The target is a DUF29 domain-containing protein from Microcystis, possibly a single domain of it.

Target sequence: METNLYEQDYYLWLEKTISLLENRQFSELDLENLIEEIKDMSRRERQKLESLLTKLLEHLLKLTYWQSKRDYNKNKWRREILNFRIQIKRIISNKKDGTYNTNLASYLTEILEQCYEDACHLFVEGYGIDKRLLSATPMGAIDQILDENWFPEFLGED

Starting nanobody, numbered sequentially along the chain, as is the target: QVQLVESGGGLVQPGGSLRLSCAASGFTSSPQAMGWYRQAPGKQRELVARFIAEIDIDYADSVKGRFTISGDNAKNTVYLQMNSLKPEDTAVYYCNAKTIAAGNGGPIDKYWGQGTQVTVSS

Structure prediction before any mutation:
């Protein structure tokens, strides 16, 4: 492979790299750029999961705490929650057998507490209150948070 | 062991005022919601006033403008200032607290006090 193809024509570089891998021509790989591209893909995917999980948790907080908007918005929030769950599941699902990818599922568990803290901060933005007035822990484990049949109880329900 | 203890009830003439207090103890963290409910003889228990994490306050229509809920979540105490009392306000008033259980997917635990009698009569 030409030594500067990555900089000159990225799409052609991708196609040639795939061809070299499929034909097992490993000595011809632009290994330095390939490794960098794989690291970048991993970073982008993790960042997307973090963003989606934070948005999902923020909407679950709306269903739990936000009485004054609930009757008007409850169905909208439930649809948005479903969409975030679908997108997360699409990223973490193993194409071969439909089970979750173990590394990506472990990553969601790893970031859950931080994403919850961020969601609490976003949720109380505009009220001027301390986010410590919300529950200190996430509303559930990752399996429950992603369960399409589960929604949190509302604090204003008797 | 969680306890909610109401105080401040009693007999008052129509147009009078009372201030109820609810002292909460035994919670590991501040409750996410606290409020007051009441039950008159032969009637179902009804919401009077509640606040959720200081985000929302909800009053029953029958008490708006007359009753004010306030509190200090750091001290786990909630108050109900009742003004312009009417005979229809006669009931047992119950303090309620709700917490989200840690690590259990967020089931809501509900706690009730024993109640304090409010009687509005000439």
């Amino acid at each position: 492979m030409e030594t500067n193809l990555y900089e000159q024509d990225y799409y052609l570089w991708l196609e040639k790299t795939i061809s070299l891998l499929e034909n097992r021509q490993f000595s011809e790989l632009d290994l330095e750029n390939l490794i960098e591209e794989i690291k970048d893909m991993s970073r982008r995917e993790r960042q997307k999961l973090e963003s989606l999980l934070t948005k999902l948790l923020e909407h679950l907080l709306k269903l739990t705490y936000w009485q004054s908007k609930r009757d008007y918005n409850k169905n909208k929030w439930r649809r948005e929650i479903l969409n975030f769950r679908i997108q997360i599941k699409r990223i973490i699902s193993n194409k071969k057998d439909g089970t979750y990818n173990t590394n990506l599922a472990s990553y969601l568990t790893e970031i859950l507490e931080q994403c919850y803290e961020d969601a609490c901060h976003l949720f109380v933005e505009g009220y001027g209150i301390d986010k410590r007035l919300l529950s200190a822990t996430p509303m559930g484990a990752i399996d429950q948070i992603l369960d399409e049949n589960w929604f949190p109880e509302f604090l204003g329900e008797d | 062991q969680v306890q909610l203890v109401e105080s401040g009830g009693g007999l008052v003439q129509p147009g009078g005022s009372l201030r109820l207090s609810c002292a909460a103890s035994g919670f590991t963290s501040s409750p996410q919601a606290m409020g007051w409910y009441r039950q008159a003889p032969g009637k179902q228990r009804e919401l009077v006033a509640r606040f959720i994490a200081e985000i929302d306050i909800d009053y029953a229509d029958s008490v708006k403008g007359r009753f004010t809920i306030s509190g200090d979540n750091a001290k786990n105490t909630v108050y109900l200032q009742m003004n312009s009392l009417k005979p229809e306000d006669t009931a047992v008033y119950y303090c309620n607290a709700k917490t989200i259980a840690a690590g259990n997917g967020g089931p809501i635990d509900k706690y009730w006090g024993q109640g304090t009698q409010v009687t509005v009569s000439s």

All structures and binding outcomes here are computed predictions, and none has been measured.

With the starting nanobody as the template, what does Ile108→Trp in CDR3 do?

Result: Predicted affinity is much lower. Ile108 lies against the target's Glu153, Phe154 and Leu155, and its backbone hydrogen-bonds to Glu153. The tryptophan design yields no reliable pose, so its contacts are unknown. The large, rigid indole may not fit where the smaller isoleucine does.

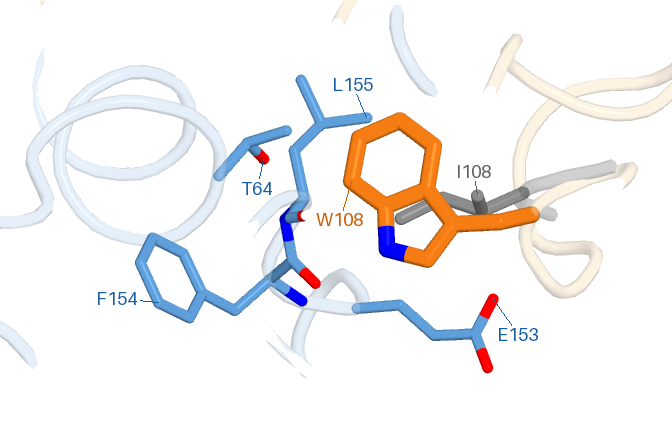
Ile108→Trp overlaid on the template's pose near target Glu153, Phe154 and Leu155, with the old side chain gray, the new one orange and target residues blue. Throughout, dashed lines are the polar contacts of just the one model drawn; the text counts only contacts that most of the models share.

How does a design with Ile52→Met in CDR2 and Ile108→Lys fare?

Result: It has far lower predicted affinity and cannot be placed with confidence. Both isoleucines touch the target's Phe154 and Leu155, and Ile52 also meets Tyr65. Methionine is more flexible and lysine brings charge to a largely nonpolar surface, so either could be responsible.

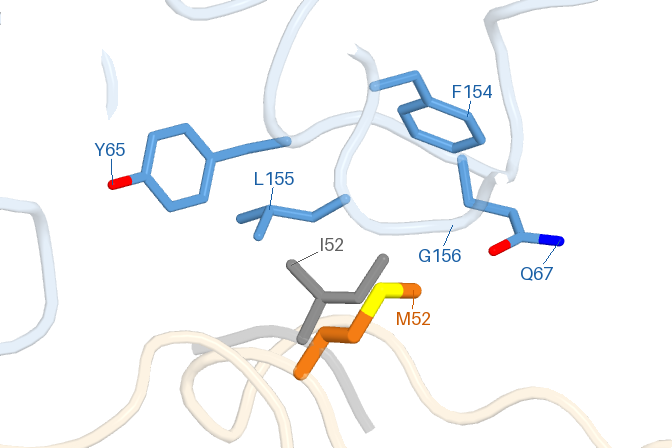
Ile52→Met overlaid on the template's pose, with target Tyr65, Phe154 and Leu155.

What follows from Lys98→Glu and Gly105→Asn, both in CDR3?

Result: The pair sharply lowers predicted affinity and leaves the pose uncertain. Lys98 forms a salt bridge with the target's Asp158 and hydrogen-bonds to the backbone of Leu155 and Glu157. Glutamate would probably be repelled there. Asparagine might also disturb the backbone hydrogen bond from Gly105 to target Met139.

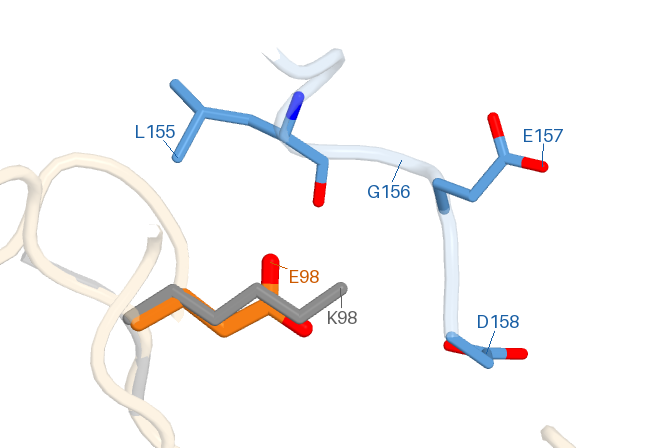
Lys98→Glu overlaid on the template's pose, with target Leu155, Glu157 and Asp158.

What is the effect of Ile100→Ser in CDR3?

Result: Predicted affinity is far lower, with no dependable pose. Ile100 rests against the target's Tyr65 and Leu155. Small, polar serine would cover little of either, which suggests that this position needs nonpolar bulk.

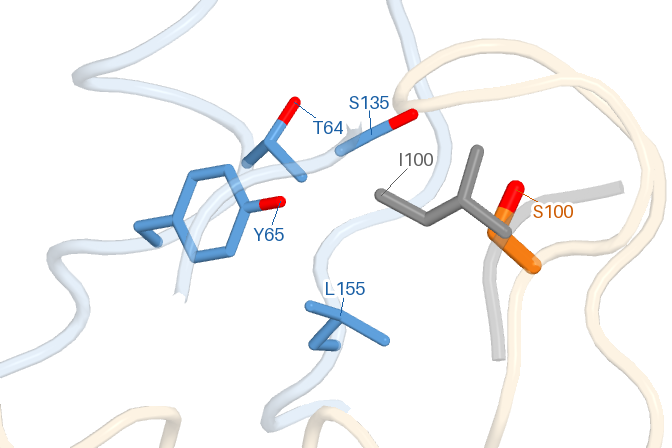
Ile100→Ser, with target Tyr65, Ser135 and Leu155.

How does Gln32→Asn in CDR1, together with Asp56→Arg in CDR2, compare with the template?

Result: This design is much lower in predicted affinity, and its placement is unresolved. Gln32 touches the target's Tyr65, Ser135 and Leu155, which the shorter asparagine may struggle to reach. Asp56 hydrogen-bonds with target Gln67 and Ser68, an arrangement that long, positive arginine is unlikely to reproduce. The two effects cannot be separated.

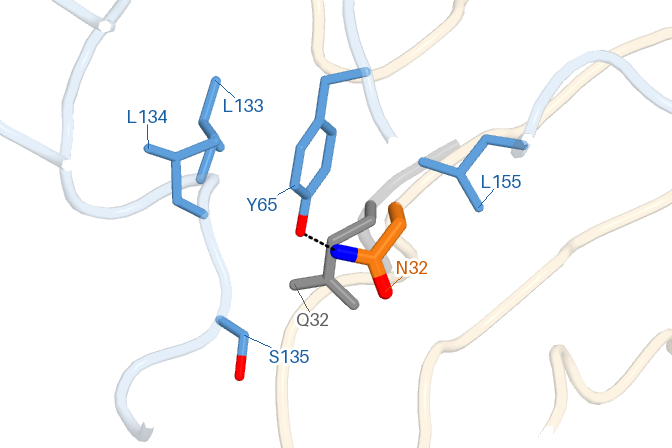
Gln32→Asn, with target Tyr65, Ser135 and Leu155.

What happens with Ala53→Leu in CDR2?

Result: Predicted affinity is higher. Alanine reaches only the target's Tyr65 and Leu133, while leucine adds Tyr127, Ile129 and Leu134, apparently filling spare room in a hydrophobic pocket. Elsewhere, the binder's Gln32 gains a hydrogen bond to the Leu133 backbone, and its Ile52 and Asp56 make new contacts with Gln67. Its Asp58, Gly106 and Ile108 lose hydrogen bonds to target Gln67, Met139 and Glu153, respectively. This design becomes the template.

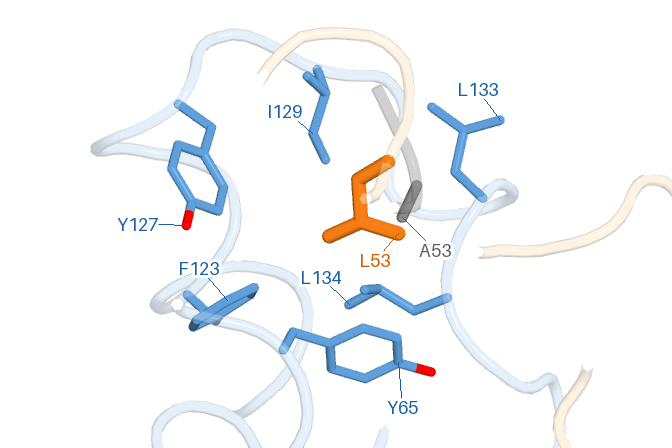
Ala53→Leu, with target Tyr65, Tyr127, Ile129, Leu133 and Leu134.

What do Asp58→Ile in CDR2 and Pro107→Lys in CDR3 do to this template?

Result: Together they give higher predicted affinity. Asp58 now only rests against the target's Gln67, so isoleucine can keep that contact without holding a charge at the interface. Pro107 has no steady contact, and lysine just grazes target Glu153. The binder's Gly106 and Ile108 recover their backbone hydrogen bonds and Ile108 gains contact with Phe154, though its Lys110 loses a salt bridge to Glu153. Removing proline may let the loop settle, but neither edit is tested alone. Both are carried forward.

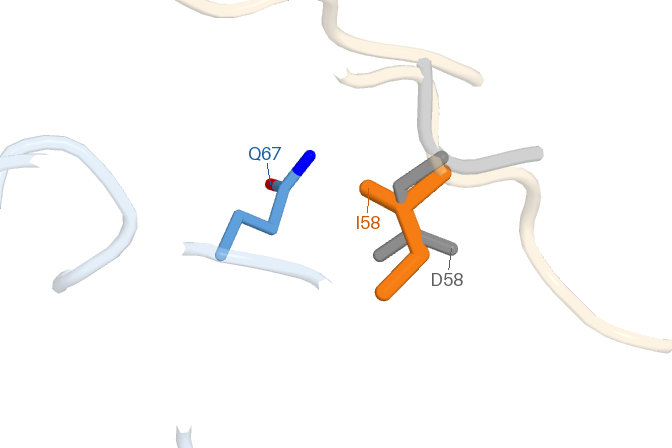
Asp58→Ile, with target Gln67.

How does a design combining Gln32→Tyr, Leu53→Trp, Lys98→His and Gly103→Gln fare?

Result: Its predicted affinity is far lower, and no trustworthy pose emerges. The aromatic rings at 32 and 53 could crowd the target's Tyr65 and Leu133. Histidine, shorter than lysine and mostly neutral, is a poor partner for target Asp158. Gly103 in CDR3 has a backbone hydrogen bond to target Thr137 that may also suffer. No one edit can be blamed.

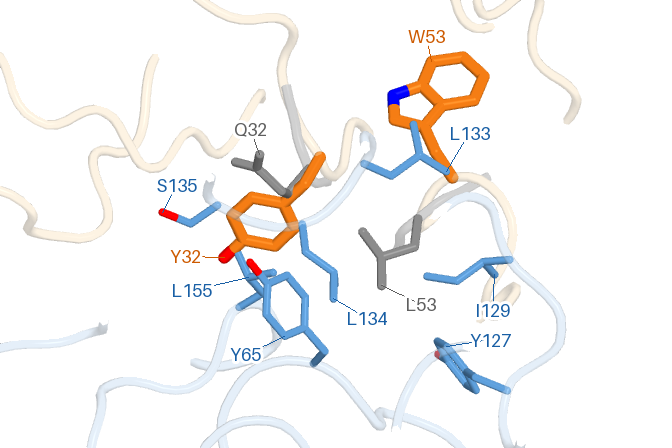
Gln32→Tyr and Leu53→Trp overlaid on the template's pose, with target Tyr65, Ile129, Leu133 and Leu155.

What comes of Leu53→Tyr with Ile108→Phe?

Result: Much lower affinity is predicted, and the binder shifts. Tyr53 only brushes the target's Leu133, giving up the pocket that leucine fills. Phe108 keeps Glu153 and Leu155 but exchanges Phe154 for Thr64. The binder's Gln32 and Ile52 both lose target Tyr65, despite new contacts from its Glu54, Ile55 and Lys107. One or both rings seem too bulky for the template's fit.

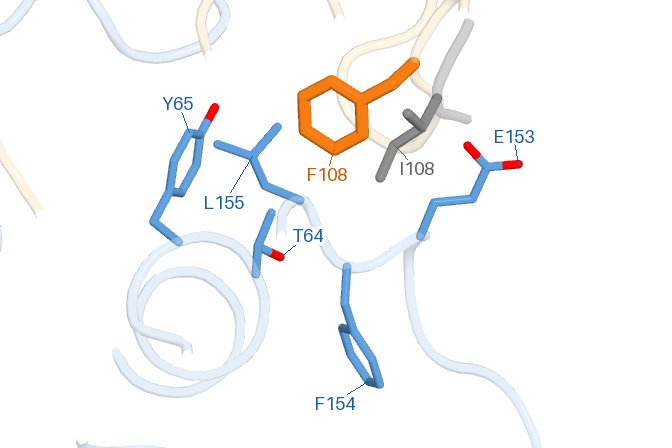
Ile108→Phe, with target Thr64, Glu153, Phe154 and Leu155.

What is the outcome of Glu54→Thr and Asp56→Gly, both in CDR2?

Result: Predicted affinity is much lower, and the binder adopts a different pose. Glu54 touches the target's Leu133, whereas Thr54 ends up at Glu15 and Ile18. Gly56 makes no lasting contact. Losing the aspartate's hydrogen bonds to target Gln67 and Ser68 plausibly frees the loop, though the threonine may contribute.

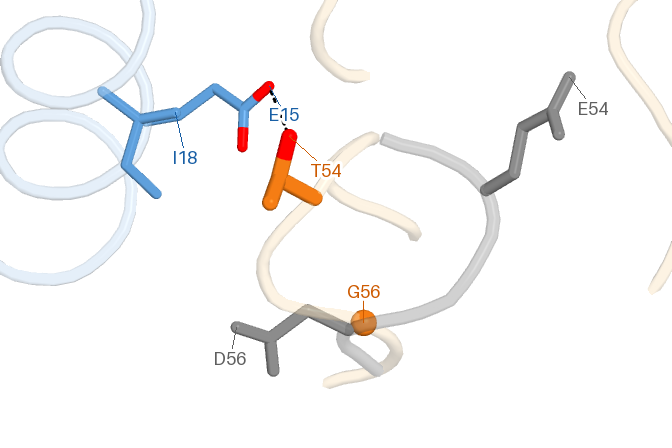
Asp56→Gly and Glu54→Thr, with the earlier binder overlaid on the new pose near target Glu15 and Ile18.

How do Ile52→Arg and Lys98→Ser affect the design?

Result: They leave predicted affinity far lower and the pose undetermined. Ile52 sits among the target's Tyr65, Gln67, Phe154 and Leu155, a mostly nonpolar setting likely to be unfavorable for arginine. Serine has neither the reach nor the charge for the salt bridge to target Asp158. Either change could account for the drop.

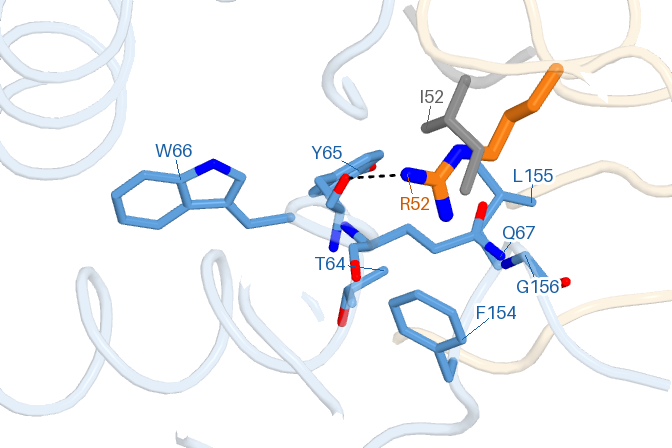
Ile52→Arg, with target Tyr65, Gln67, Phe154 and Leu155.

What about a design with Glu54→Asn, Ile55→Arg, Asp56→Asn and Gly105→Tyr?

Result: Predicted affinity is much lower. Asn54 still touches the target's Leu133, Arg55 keeps Ile129 and adds a hydrogen bond to the Gly128 backbone, and Asn56 holds Gln67 and Ser68 while reaching Tyr127. Tyr105 keeps glycine's backbone bond to Met139 and spreads across target residues including Leu61, Tyr65, Tyr116 and Trp150. The binder's Ile100 loses target Ser135, and its Gly106 loses the bond to Met139. The contacts do not explain so large a fall, and they show that touching more of the target need not help.

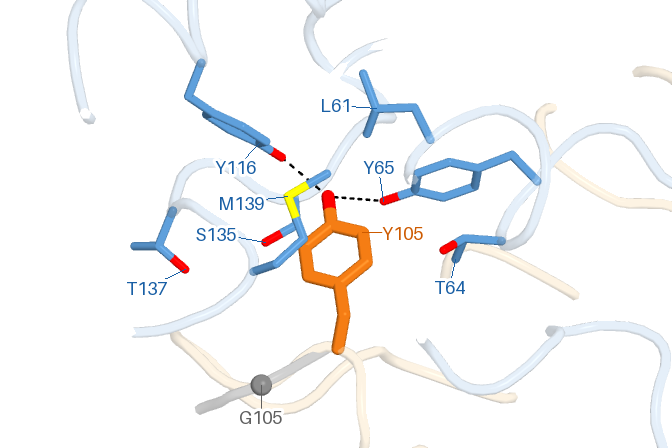
Gly105→Tyr, with target Leu61, Tyr65, Tyr116 and Met139.

What does Glu54→Arg do on its own?

Result: Predicted affinity is about the same. Arginine leans on the target's Leu133 as glutamate does, and the binder's Arg50 gains a backbone hydrogen bond to Gln67. Charge seems to matter little here, perhaps because the contact uses the side chain's nonpolar stem. The template keeps Glu54.

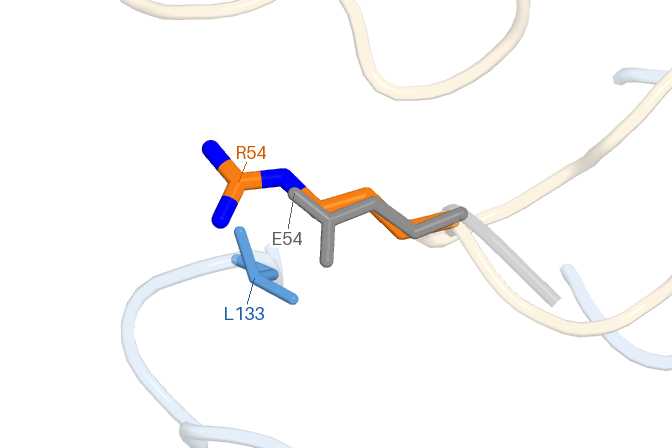
Glu54→Arg, with target Leu133.

How does Ile58→Thr with Gly103→Ser compare?

Result: There is little change in predicted affinity. Threonine, branched like isoleucine, maintains the contact with the target's Gln67. Ser103 lacks glycine's backbone hydrogen bond to target Thr137, which suggests that this bond is dispensable. Neither edit is kept.

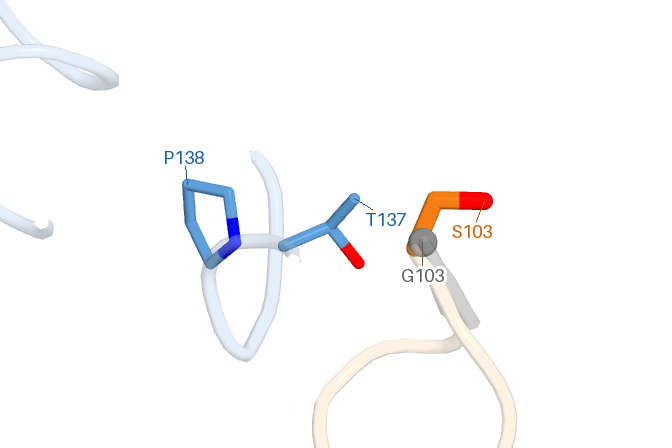
Gly103→Ser, with target Thr137 and Pro138.

What happens when CDR3 takes Thr99→Arg, Ile100→Val, Ala102→Pro and Asn104→Gly?

Result: The design has higher predicted affinity. Val100 retains isoleucine's contacts with the target's Tyr65, Ser135 and Leu155. Arg99 skims Leu155, where threonine has no steady contact, while Pro102 and Gly104 give up faint contacts with Thr137 and Met139. Target Glu153 gains a backbone hydrogen bond with the binder's Gly106 and a salt bridge with its Lys107, although Ile108 loses target Phe154. Proline and glycine may reshape the loop favorably, but the credit belongs to the group. All four edits are kept.

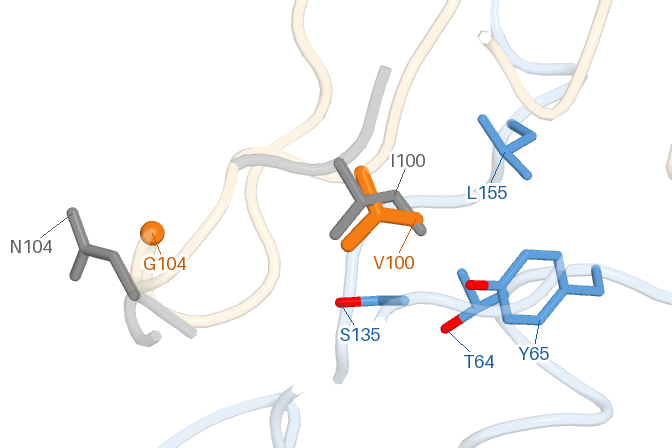
Ile100→Val and Asn104→Gly, with target Tyr65, Ser135 and Leu155.

This design is the best overall, carrying Ala53→Leu, Asp58→Ile, Thr99→Arg, Ile100→Val, Ala102→Pro, Asn104→Gly and Pro107→Lys. Its predicted affinity is far higher than the starting nanobody's, and its modelled interface is moderately confident.

Final sequence: QVQLVESGGGLVQPGGSLRLSCAASGFTSSPQAMGWYRQAPGKQRELVARFILEIDIIYADSVKGRFTISGDNAKNTVYLQMNSLKPEDTAVYYCNAKRVAPGGGGKIDKYWGQGTQVTVSS

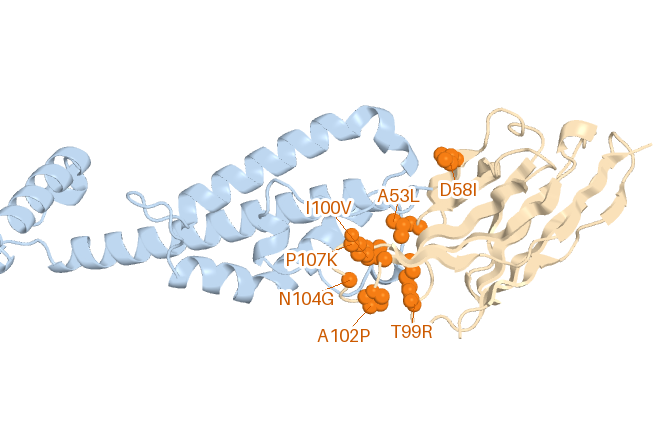
The final complex, with the target pale blue, the binder pale orange and side chains that differ from the start as orange spheres.

For this target, the predictions favor medium-sized aliphatic side chains at the center of the interface. The binder's Leu53 fills the pocket formed by target Tyr65, Phe123, Ile129, Leu133 and Leu134. Its Ile52 and its valine or isoleucine at 100 cover Tyr65 and Leu155, and its Ile108 lies along Glu153 and Leu155.

Around that center, the favored designs pair the binder's Arg50, Lys98 and Tyr37 with target Asp158, and its Lys107 with Glu153. They keep Asp56 for hydrogen bonds to target Gln67 and Ser68, Gln32 for the Leu133 backbone, and glycines at 105 and 106, whose backbones bond to the target. Binder positions 54, 58 and 103 appear more tolerant.

The predictions argue most directly against tryptophan at binder position 108 and serine at 100. They also disfavor aromatic rings at 53 and replacements for Ile52, Asp56, Lys98 or Gly105, although that evidence comes only from designs with several edits.